# A minibinder on the helices of a hemerythrin-like protein

A lysine stood out at this site on a hemerythrin-like domain-containing protein from Pseudomonadota. In the starting model, it lay against several of the binder's phenylalanines while also hydrogen-bonding to the binder's backbone. The binder was a 66-residue miniprotein, and each candidate was made by mutating the incumbent, the best design up to that point. All structures and effects on binding were computed, not measured.

Target sequence: MSPHAAPTQAATPTAPADWHEAPLSQLIDHILQRYHERHRQQLPEAIRLAIKVEQVHASHASCPHGLAEHLHSMLQELDSHMRKEEQVLFPLIAQGSGAMTGGPITMMRMEHDQHAQDLAQLDKLTSRLELPQDACNTWRELYAQLRAFQQDLVDHIRLENTVLFPNALAGRPA

Starting binder: MSRARRVIRRLREILRAFRGGRPGDRPAFHRALNDALYGFFSIDRRDRDAFDPAIDLLREIFRALQ

Structure prediction before any mutation:
């Protein structure tokens, strides 16, 4: 074991170099930890901050009116979506039951399209996360957290649509 | 009847048939299960109260298939 002479920078999360070559069970575990669990942590906090911003800055021309309500709707939609995947679809994939995944995957892809529309509405409500020059720290933190959530959801959908689902349909072993 | 209630009813029928020891025509059973599974994934978030009952039924069906 090599000795440490200085503090080690935090390592990049150890993910396979190519998810197309990794076992599907490993990809599923990654999605659950990196995206499903994280979305459930991200959205309640963003909702809390959005409520504060909408209350404090209700008269501001740039106030993202309706944002907290929209985020709450997104949380409910995402939670239902992820529960279908966690409780039924992902176990089917892990069992190698590819004959049964076509319909479920079709529905999940359609819901991913709805998630993309929800992100477009988020952009509309926030003017693409453009902070006014006089934004307070809470407002800046809210938009920073929303930017992270937005990128995470895009990456999550892309990984499922372009890697997990095609490989599951092709019958690749978990 | 709502789509969610139809899915739950169909899942109960599938489970009852399987546990009754009379799976019938094997292709017909798998077609019924695939249809019910598609229906479950079509349940709207506004009908989310149906999720837990449907998930419980699906888990019992999958356990019985093993």
């Amino acid at each position: 074991m090599s000795p440490h002479a200085a503090p080690t920078q935090a390592a990049t999360p150890t993910a396979p170099a190519d998810w197309h070559e990794a076992p599907l069970s490993q990809l599923i575990d990654h999605i659950l930890q990196r995206y499903h669990e994280r979305h459930r942590q991200q959205l309640p906090e963003a909702i809390r901050l959005a409520i504060k911003v909408e209350q404090v800055h209700a008269s501001h021309a740039s106030c993202p009116h309706g944002l907290a309500e929209h985020l709450h709707s997104m949380l409910q939609e995402l939670d239902s979506h992820m529960r279908k995947e966690e409780q039924v679809l992902f176990p089917l994939i892990a069992q190698g039951s590819g004959a049964m995944t076509g319909g479920p995957i079709t529905m999940m892809r359609m819901e991913h399209d709805q998630h993309a529309q929800d992100l477009a509405q988020l952009d509309k409500l926030t003017s693409r996360l453009e902070l006014p020059q006089d934004a307070c720290n809470t407002w800046r933190e809210l938009y920073a957290q929303l930017r992270a959530f937005q990128q995470d959801l895009v990456d999550h959908i892309r990984l499922e649509n372009t890697v997990l689902f095609p490989n599951a349909l092709a019958g690749r072993p978990a | 009847m709502s789509r969610a209630r139809r899915v739950i009813r169909r899942l109960r029928e599938i489970l009852r048939a399987f546990r009754g020891g009379r799976p019938g025509d094997r292709p017909a059973f798998h077609r019924a299960l695939n249809d019910a599974l598609y229906g479950f994934f079509s349940i709207d978030r506004r009908d989310r109260d149906a999720f837990d009952p449907a998930i419980d039924l699906l888990r019992e069906i999958f356990r019985a298939l093993q």

The lysine was the target's Lys84. Beside it lay a hydrophobic patch including Val88, Leu92, Met100, Pro104 and Met107, and a polar flank including Glu77, Arg83 and Gln87. The binder met these with its second and third helices and the loop between them. Throughout, residues numbered up to 66 are the binder's, and higher numbers are the target's.

## The two contact helices

The first candidate, p.Leu58Val, shortened a helix 3 side chain that rested on the target's Val88. It came out far behind in the prediction. Valine still reached Val88, but contacts elsewhere slipped, including the hydrogen bond from Ile43's backbone to Lys84. Leucine's extra length may have set the spacing between the two proteins.

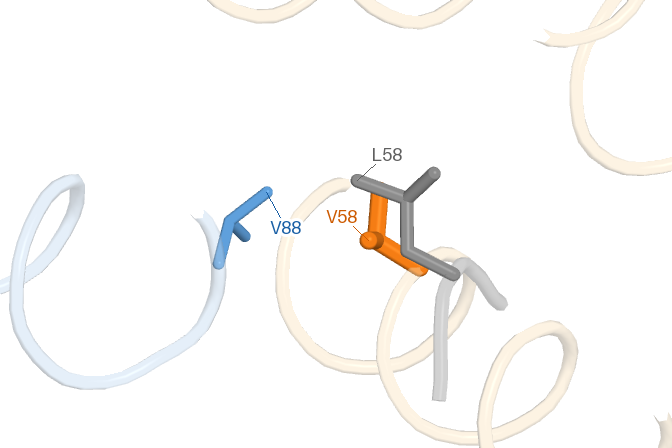
The p.Leu58Val mutation beside Val88, with the old side chain in gray, the new one in orange and target residues in blue. Only one of the repeated predictions is pictured each time, with dashes for its possible hydrogen bonds; the discussion ignores those that don't recur across predictions.

In helix 2, p.Leu37Gln replaced a leucine lying against Met100 and Pro104. The prediction put this far behind the incumbent, and no reliable binding mode emerged. A polar amide probably had nothing to repay its loss of water on so greasy a surface.

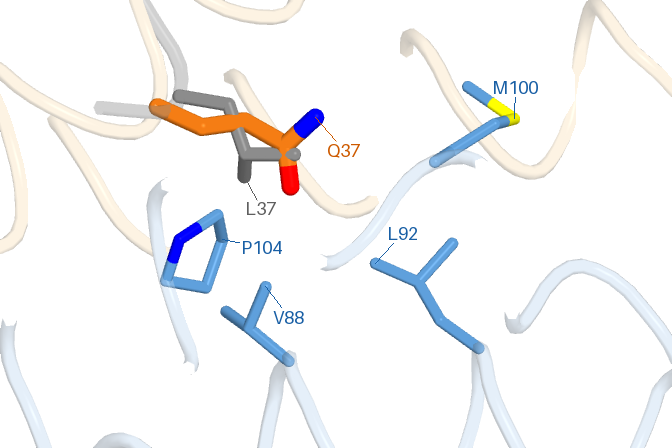
The p.Leu37Gln mutation with the target's Val88, Leu92, Met100 and Pro104.

The mutation p.Ile55Val trimmed a helix 3 residue in contact with Gln87. This candidate came out level and was not retained. Valine kept the Gln87 contact despite small shifts elsewhere, suggesting that isoleucine's extra carbon contributed little.

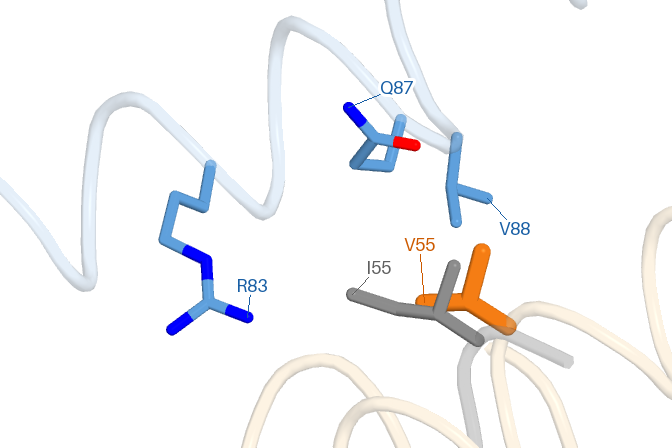
The p.Ile55Val mutation near the target's Arg83, Gln87 and Val88.

Next, p.Phe40Met and p.Phe41Trp were made together in helix 2. Both phenylalanines touched Lys84 and Val88; Phe41 also reached Leu89, Pro104, Met107 and Met108, and hydrogen-bonded to Lys84 through its backbone. The pair came out far behind, with no dependable model of the complex. Reshaping these rings probably spoiled a close fit, though their shares could not be separated.

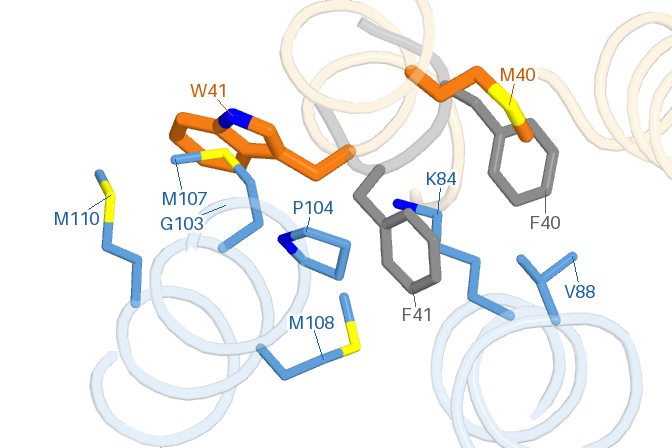
The p.Phe40Met and p.Phe41Trp variant superposed on the earlier pose, with target residues including Lys84, Val88, Pro104 and Met107.

## The loop and the edges of the interface

Another pair combined p.Arg45Ala with p.Asp56Arg. Arg45, in the loop, hydrogen-bonded to Ser73 and lay against Glu77, while Asp56, in helix 3, had no lasting partner on the target. The prediction was essentially unchanged, and the incumbent stayed. Ala45 settled against Ser80 and Arg83, its backbone hydrogen-bonding to Ser80, and neighboring Arg46 picked up Gln76; Arg56 found no steady contact. The loop seemed able to trade one set of polar contacts for another.

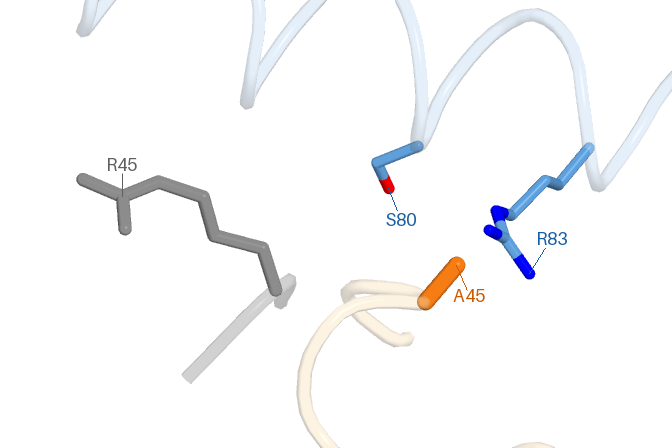
The p.Arg45Ala mutation near Ser80 and Arg83, with the old binder superposed on the new pose.

With p.Leu33Phe, an aromatic ring replaced a helix 2 leucine touching Met100. It came out behind. Phenylalanine kept that contact, but Leu37 lost its own with Met100, so the larger ring may have displaced its neighbor.

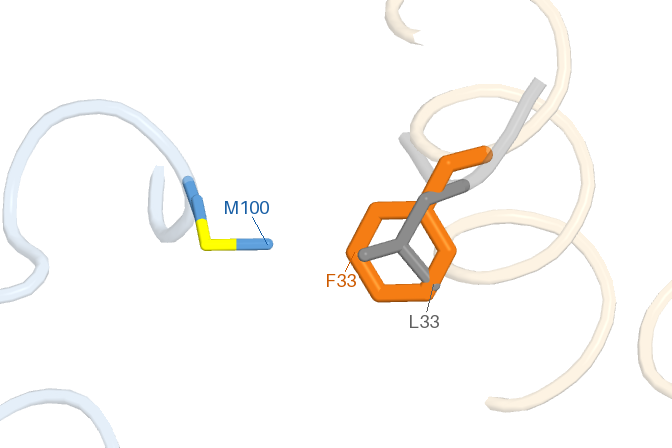
The p.Leu33Phe mutation beside the target's Met100.

Early in helix 3, p.Arg48Lys preserved the charge of a residue that leaned on Gln76. This candidate fell behind in the prediction. Lysine made no lasting target contact, and the loop's hydrogen bonds to Lys84 and Ser73 disappeared. Arginine's longer reach may have helped to steady the loop.

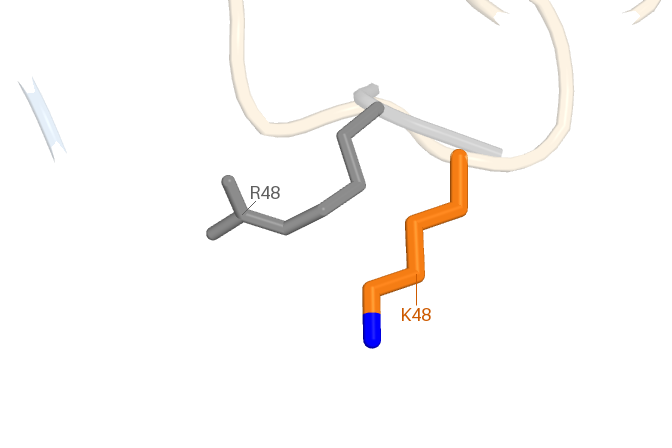
The p.Arg48Lys mutation, with the old binder superposed on the new pose and no target residue near enough to draw.

Position 55, facing Gln87, was revisited with p.Ile55His. The candidate came out far behind, and the binder could not be placed with confidence. Since valine had been tolerated, the position appeared to suit a compact aliphatic side chain better than a broad, polar ring.

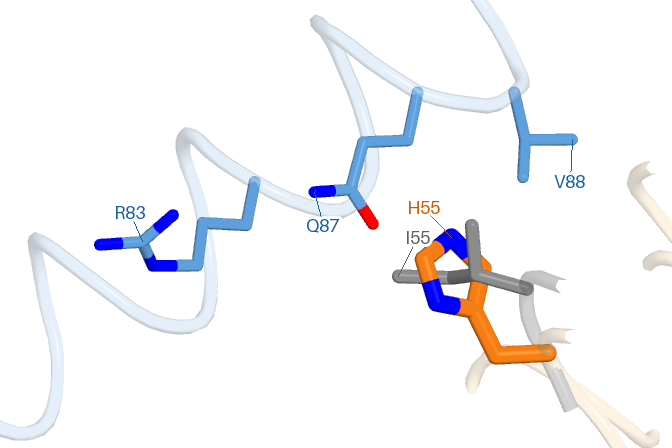
The p.Ile55His mutation with the target's Arg83, Gln87 and Val88.

## Helix 2 along the methionines

The mutations p.Arg31Ala and p.Asn34Arg were tested together. Arg31 had no regular contact with the target, and Asn34 only grazed Met100. The pair came out ahead in the prediction, and both mutations entered the new incumbent. Arg34 now lay against Met100, Ala31 remained out of contact, and Leu37 lost touch with Pro104. Arginine's aliphatic stem could have covered the methionine while leaving its charge in water, but neither mutation was tested alone.

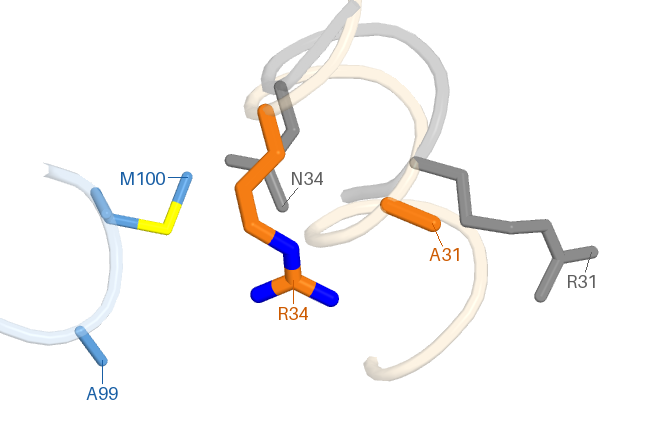
The p.Asn34Arg and p.Arg31Ala mutations, with the target's Ala99 and Met100.

At the end of helix 2, p.Ser42Leu enlarged a residue that just brushed Met107. The prediction placed it far behind. Leucine did engage Met107, but Tyr38 lost that same partner, Phe41 lost Leu89, and Ile43's backbone lost its bond to Lys84. The added bulk had probably wedged established contacts apart.

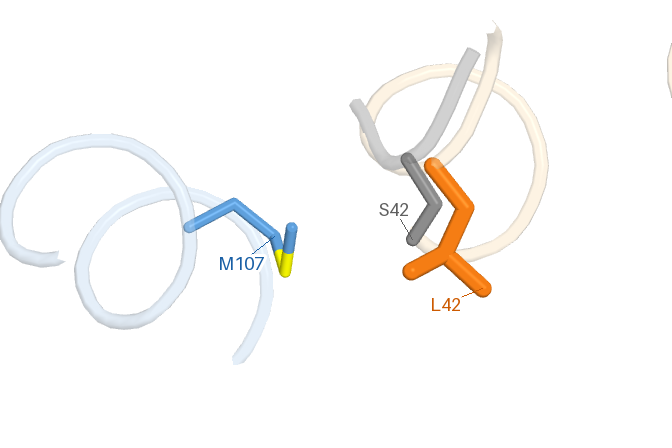
The p.Ser42Leu mutation beside the target's Met107.

## The hydrophobic patch and neighboring Gln87

One candidate joined p.Leu37His in helix 2 to p.Phe62Leu in helix 3. In the incumbent, Leu37 touched Leu92 and Met100, and Phe62 covered Val88 and Leu92. The combination came out far behind and yielded no convincing complex. Adding polarity and removing bulk around Leu92 could each have contributed.

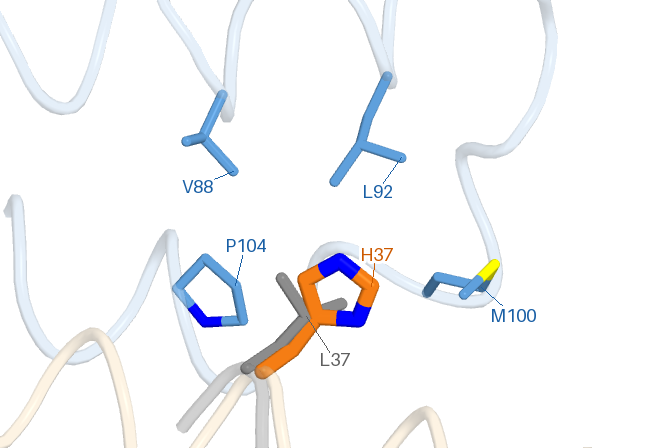
The p.Leu37His mutation from this pair, with the target's Val88, Leu92, Met100 and Pro104.

The mutation p.Phe41Arg put a charge in place of the ring seated among Lys84, Val88, Leu89, Pro104, Met107 and Met108. It landed far behind the incumbent. The binder adopted a different pose, with Arg41 against Gln95. Burying a charge in the largely nonpolar pocket, beside a lysine, was presumably too costly.

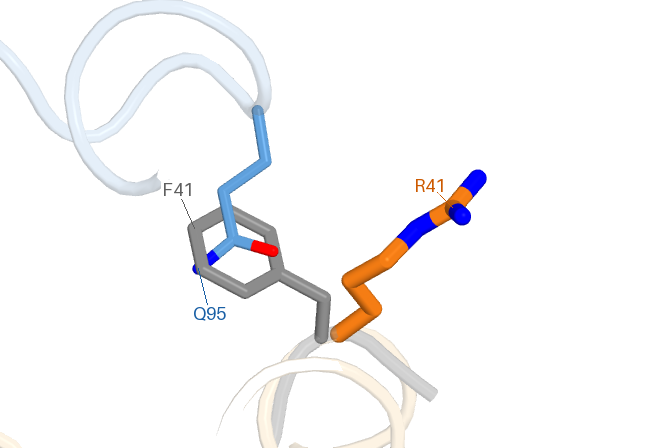
The p.Phe41Arg mutation near Gln95, with the old binder superposed on the new pose.

In helix 3, p.Arg59His replaced an arginine that hydrogen-bonded to Gln87. This candidate came out ahead and became the incumbent. Histidine lay against Gln87 and hydrogen-bonded to its backbone. A shorter, less flexible side chain may have held that polar contact at a lower cost in lost motion.

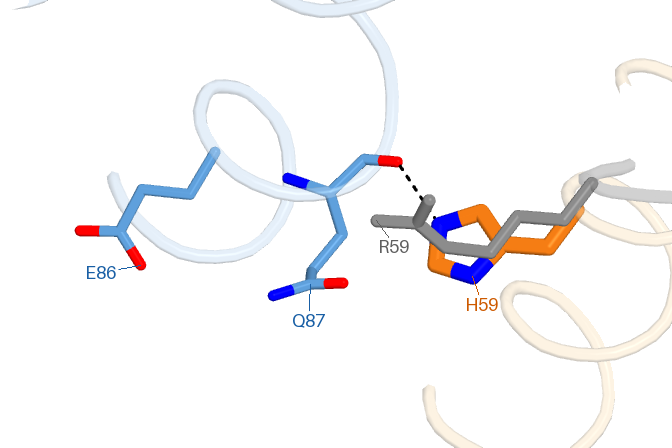
The p.Arg59His mutation with the target's Glu86 and Gln87.

Then p.Leu37His was made alone, at the leucine touching Leu92 and Met100. It came out far behind in the prediction, without a trustworthy pose. Histidine was therefore enough to produce the kind of loss seen in the earlier pair. Together with the glutamine result, this pointed to a need for a nonpolar side chain here.

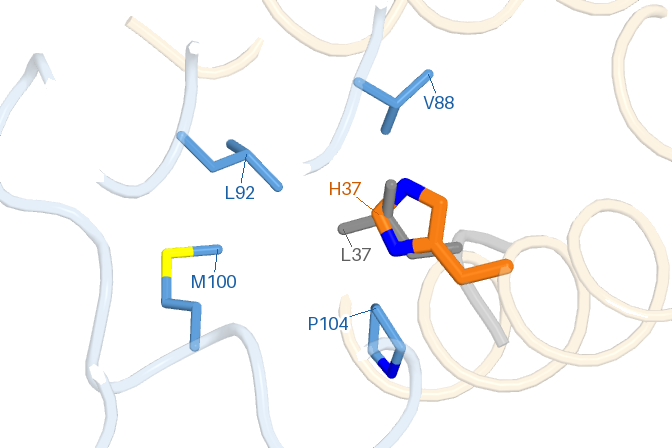
The p.Leu37His mutation among the target's Val88, Leu92, Met100 and Pro104.

The ring covering Val88 and Leu92 was removed by p.Phe62Val. This too came out far behind. Valine touched Pro91 and Leu92 but missed Val88, as did Phe40. In the loop, Ile43's backbone bond was lost and Arg45 moved close to the like-charged Lys84. A small side chain apparently could not span the patch and hold the binder in register.

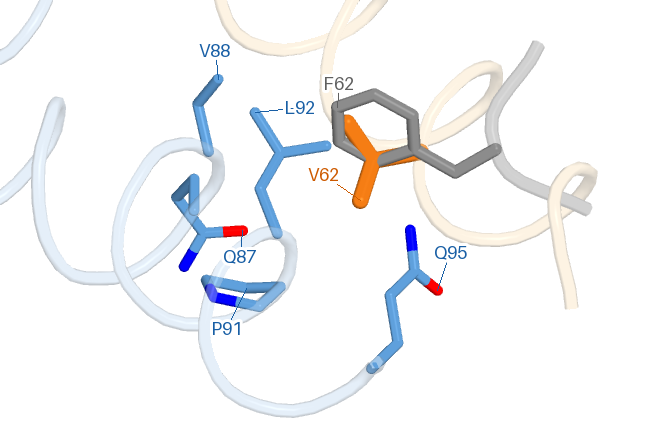
The p.Phe62Val mutation with the target's Gln87, Val88, Pro91, Leu92 and Gln95.

## Around Lys84 and along the rim

In the loop, p.Ile43Leu changed a residue whose only target contact was its backbone hydrogen bond to Lys84. The candidate came out ahead in the prediction and took over as incumbent. Leucine kept the same bond, so the contacts did not explain the gain. Moving the side-chain branch away from the backbone may have eased the loop's conformation.

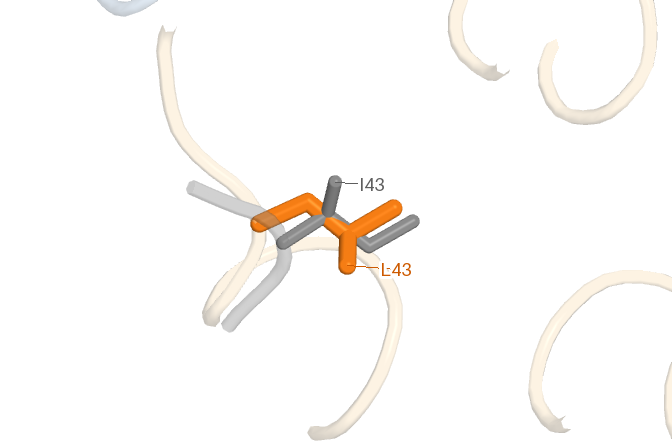
The p.Ile43Leu mutation, with no target residue near enough to draw.

Made on its own, p.Phe41Trp enlarged the ring in the pocket between Lys84, Val88 and the stretch from Pro104 to Met108. The result fell far behind the incumbent. Tryptophan retained all of phenylalanine's partners and the backbone hydrogen bond, leaving no obvious cause. The indole may have been too large to sit comfortably.

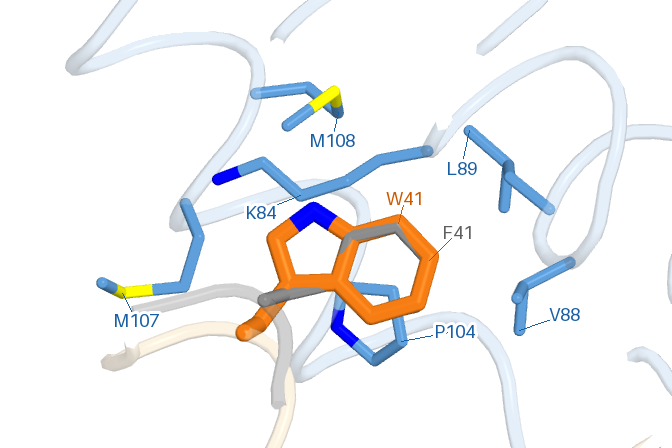
The p.Phe41Trp mutation with the target's Lys84, Val88, Leu89, Pro104, Met107 and Met108.

In helix 2, p.His30Ala removed a ring that only skimmed Met100. It came out even with the incumbent and was not carried forward. Alanine made similarly marginal contact, suggesting that this side chain did little at the interface.

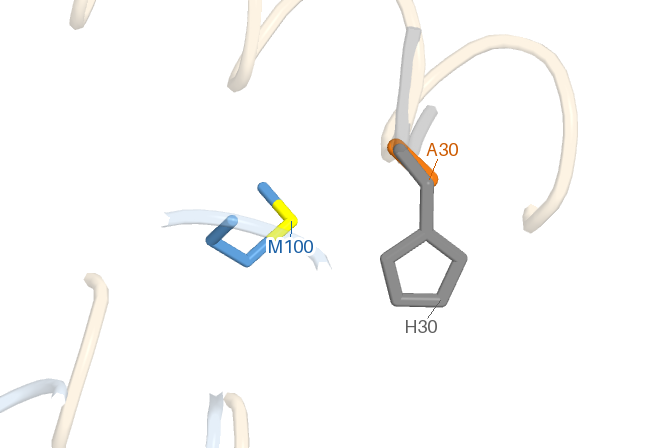
The p.His30Ala mutation near the target's Met100.

The reversion p.Leu43Ile was paired with p.His59Tyr. Leu43's backbone had been hydrogen-bonding to Lys84, and His59 to the backbone of Gln87. The pair came out far behind in the prediction. Ile43 scarcely reached Lys84, and Tyr59 had no persistent target contact. Losing both polar anchors probably mattered, but the cost could not be apportioned.

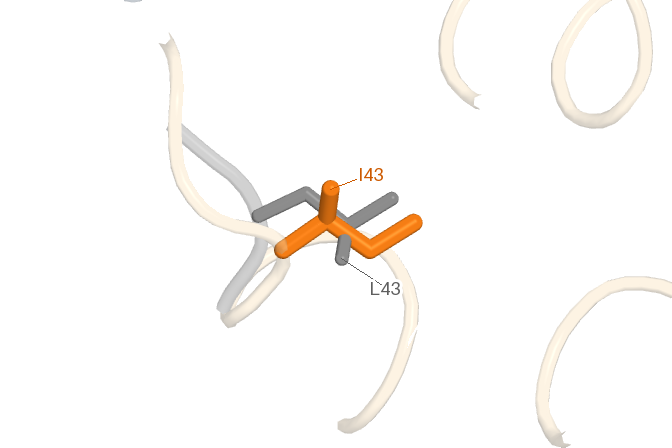
The p.Leu43Ile mutation from this pair, with no target residue near enough to draw.

## What the surface asks of a binder

The best design carried p.Arg31Ala, p.Asn34Arg, p.Ile43Leu and p.Arg59His. It came out far ahead of the starting binder in the prediction, with a confidently modelled interface.

Final binder: MSRARRVIRRLREILRAFRGGRPGDRPAFHAALRDALYGFFSLDRRDRDAFDPAIDLLHEIFRALQ

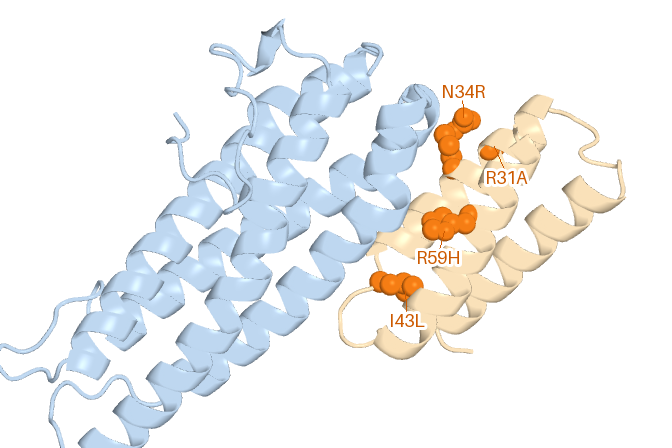
The final complex, with the target in pale blue, the binder in pale orange and side chains that differ from the start as orange spheres.

The predictions favored a closely fitted hydrophobic center: Phe41 in the pocket beside Lys84, Leu37 on Leu92 and Met100, Leu58 on Val88, and Phe62 across Val88 and Leu92. Phe40 and Tyr38 added to this surface, although neither was mutated alone. Around Met100, Leu33 was preferred to phenylalanine, and Arg34 was favored in company with Ala31.

On the polar side, the predictions favored His59 against the backbone of Gln87, a compact aliphatic residue at 55, arginine over lysine at 48, and leucine at 43 with its backbone bonded to Lys84. That bond was lost in several of the poorer candidates. The salt bridge from Asp52 to Arg83 persisted but went untested, while the side chains at 30 and 45 appeared more negotiable.

For predicted binding, the things to avoid were polar or charged groups at 37 and 41, smaller side chains at 58 and 62, and extra bulk at 33, 41, 42 and 55. Even a new hydrophobic contact was unfavorable when it came at the expense of those already in place.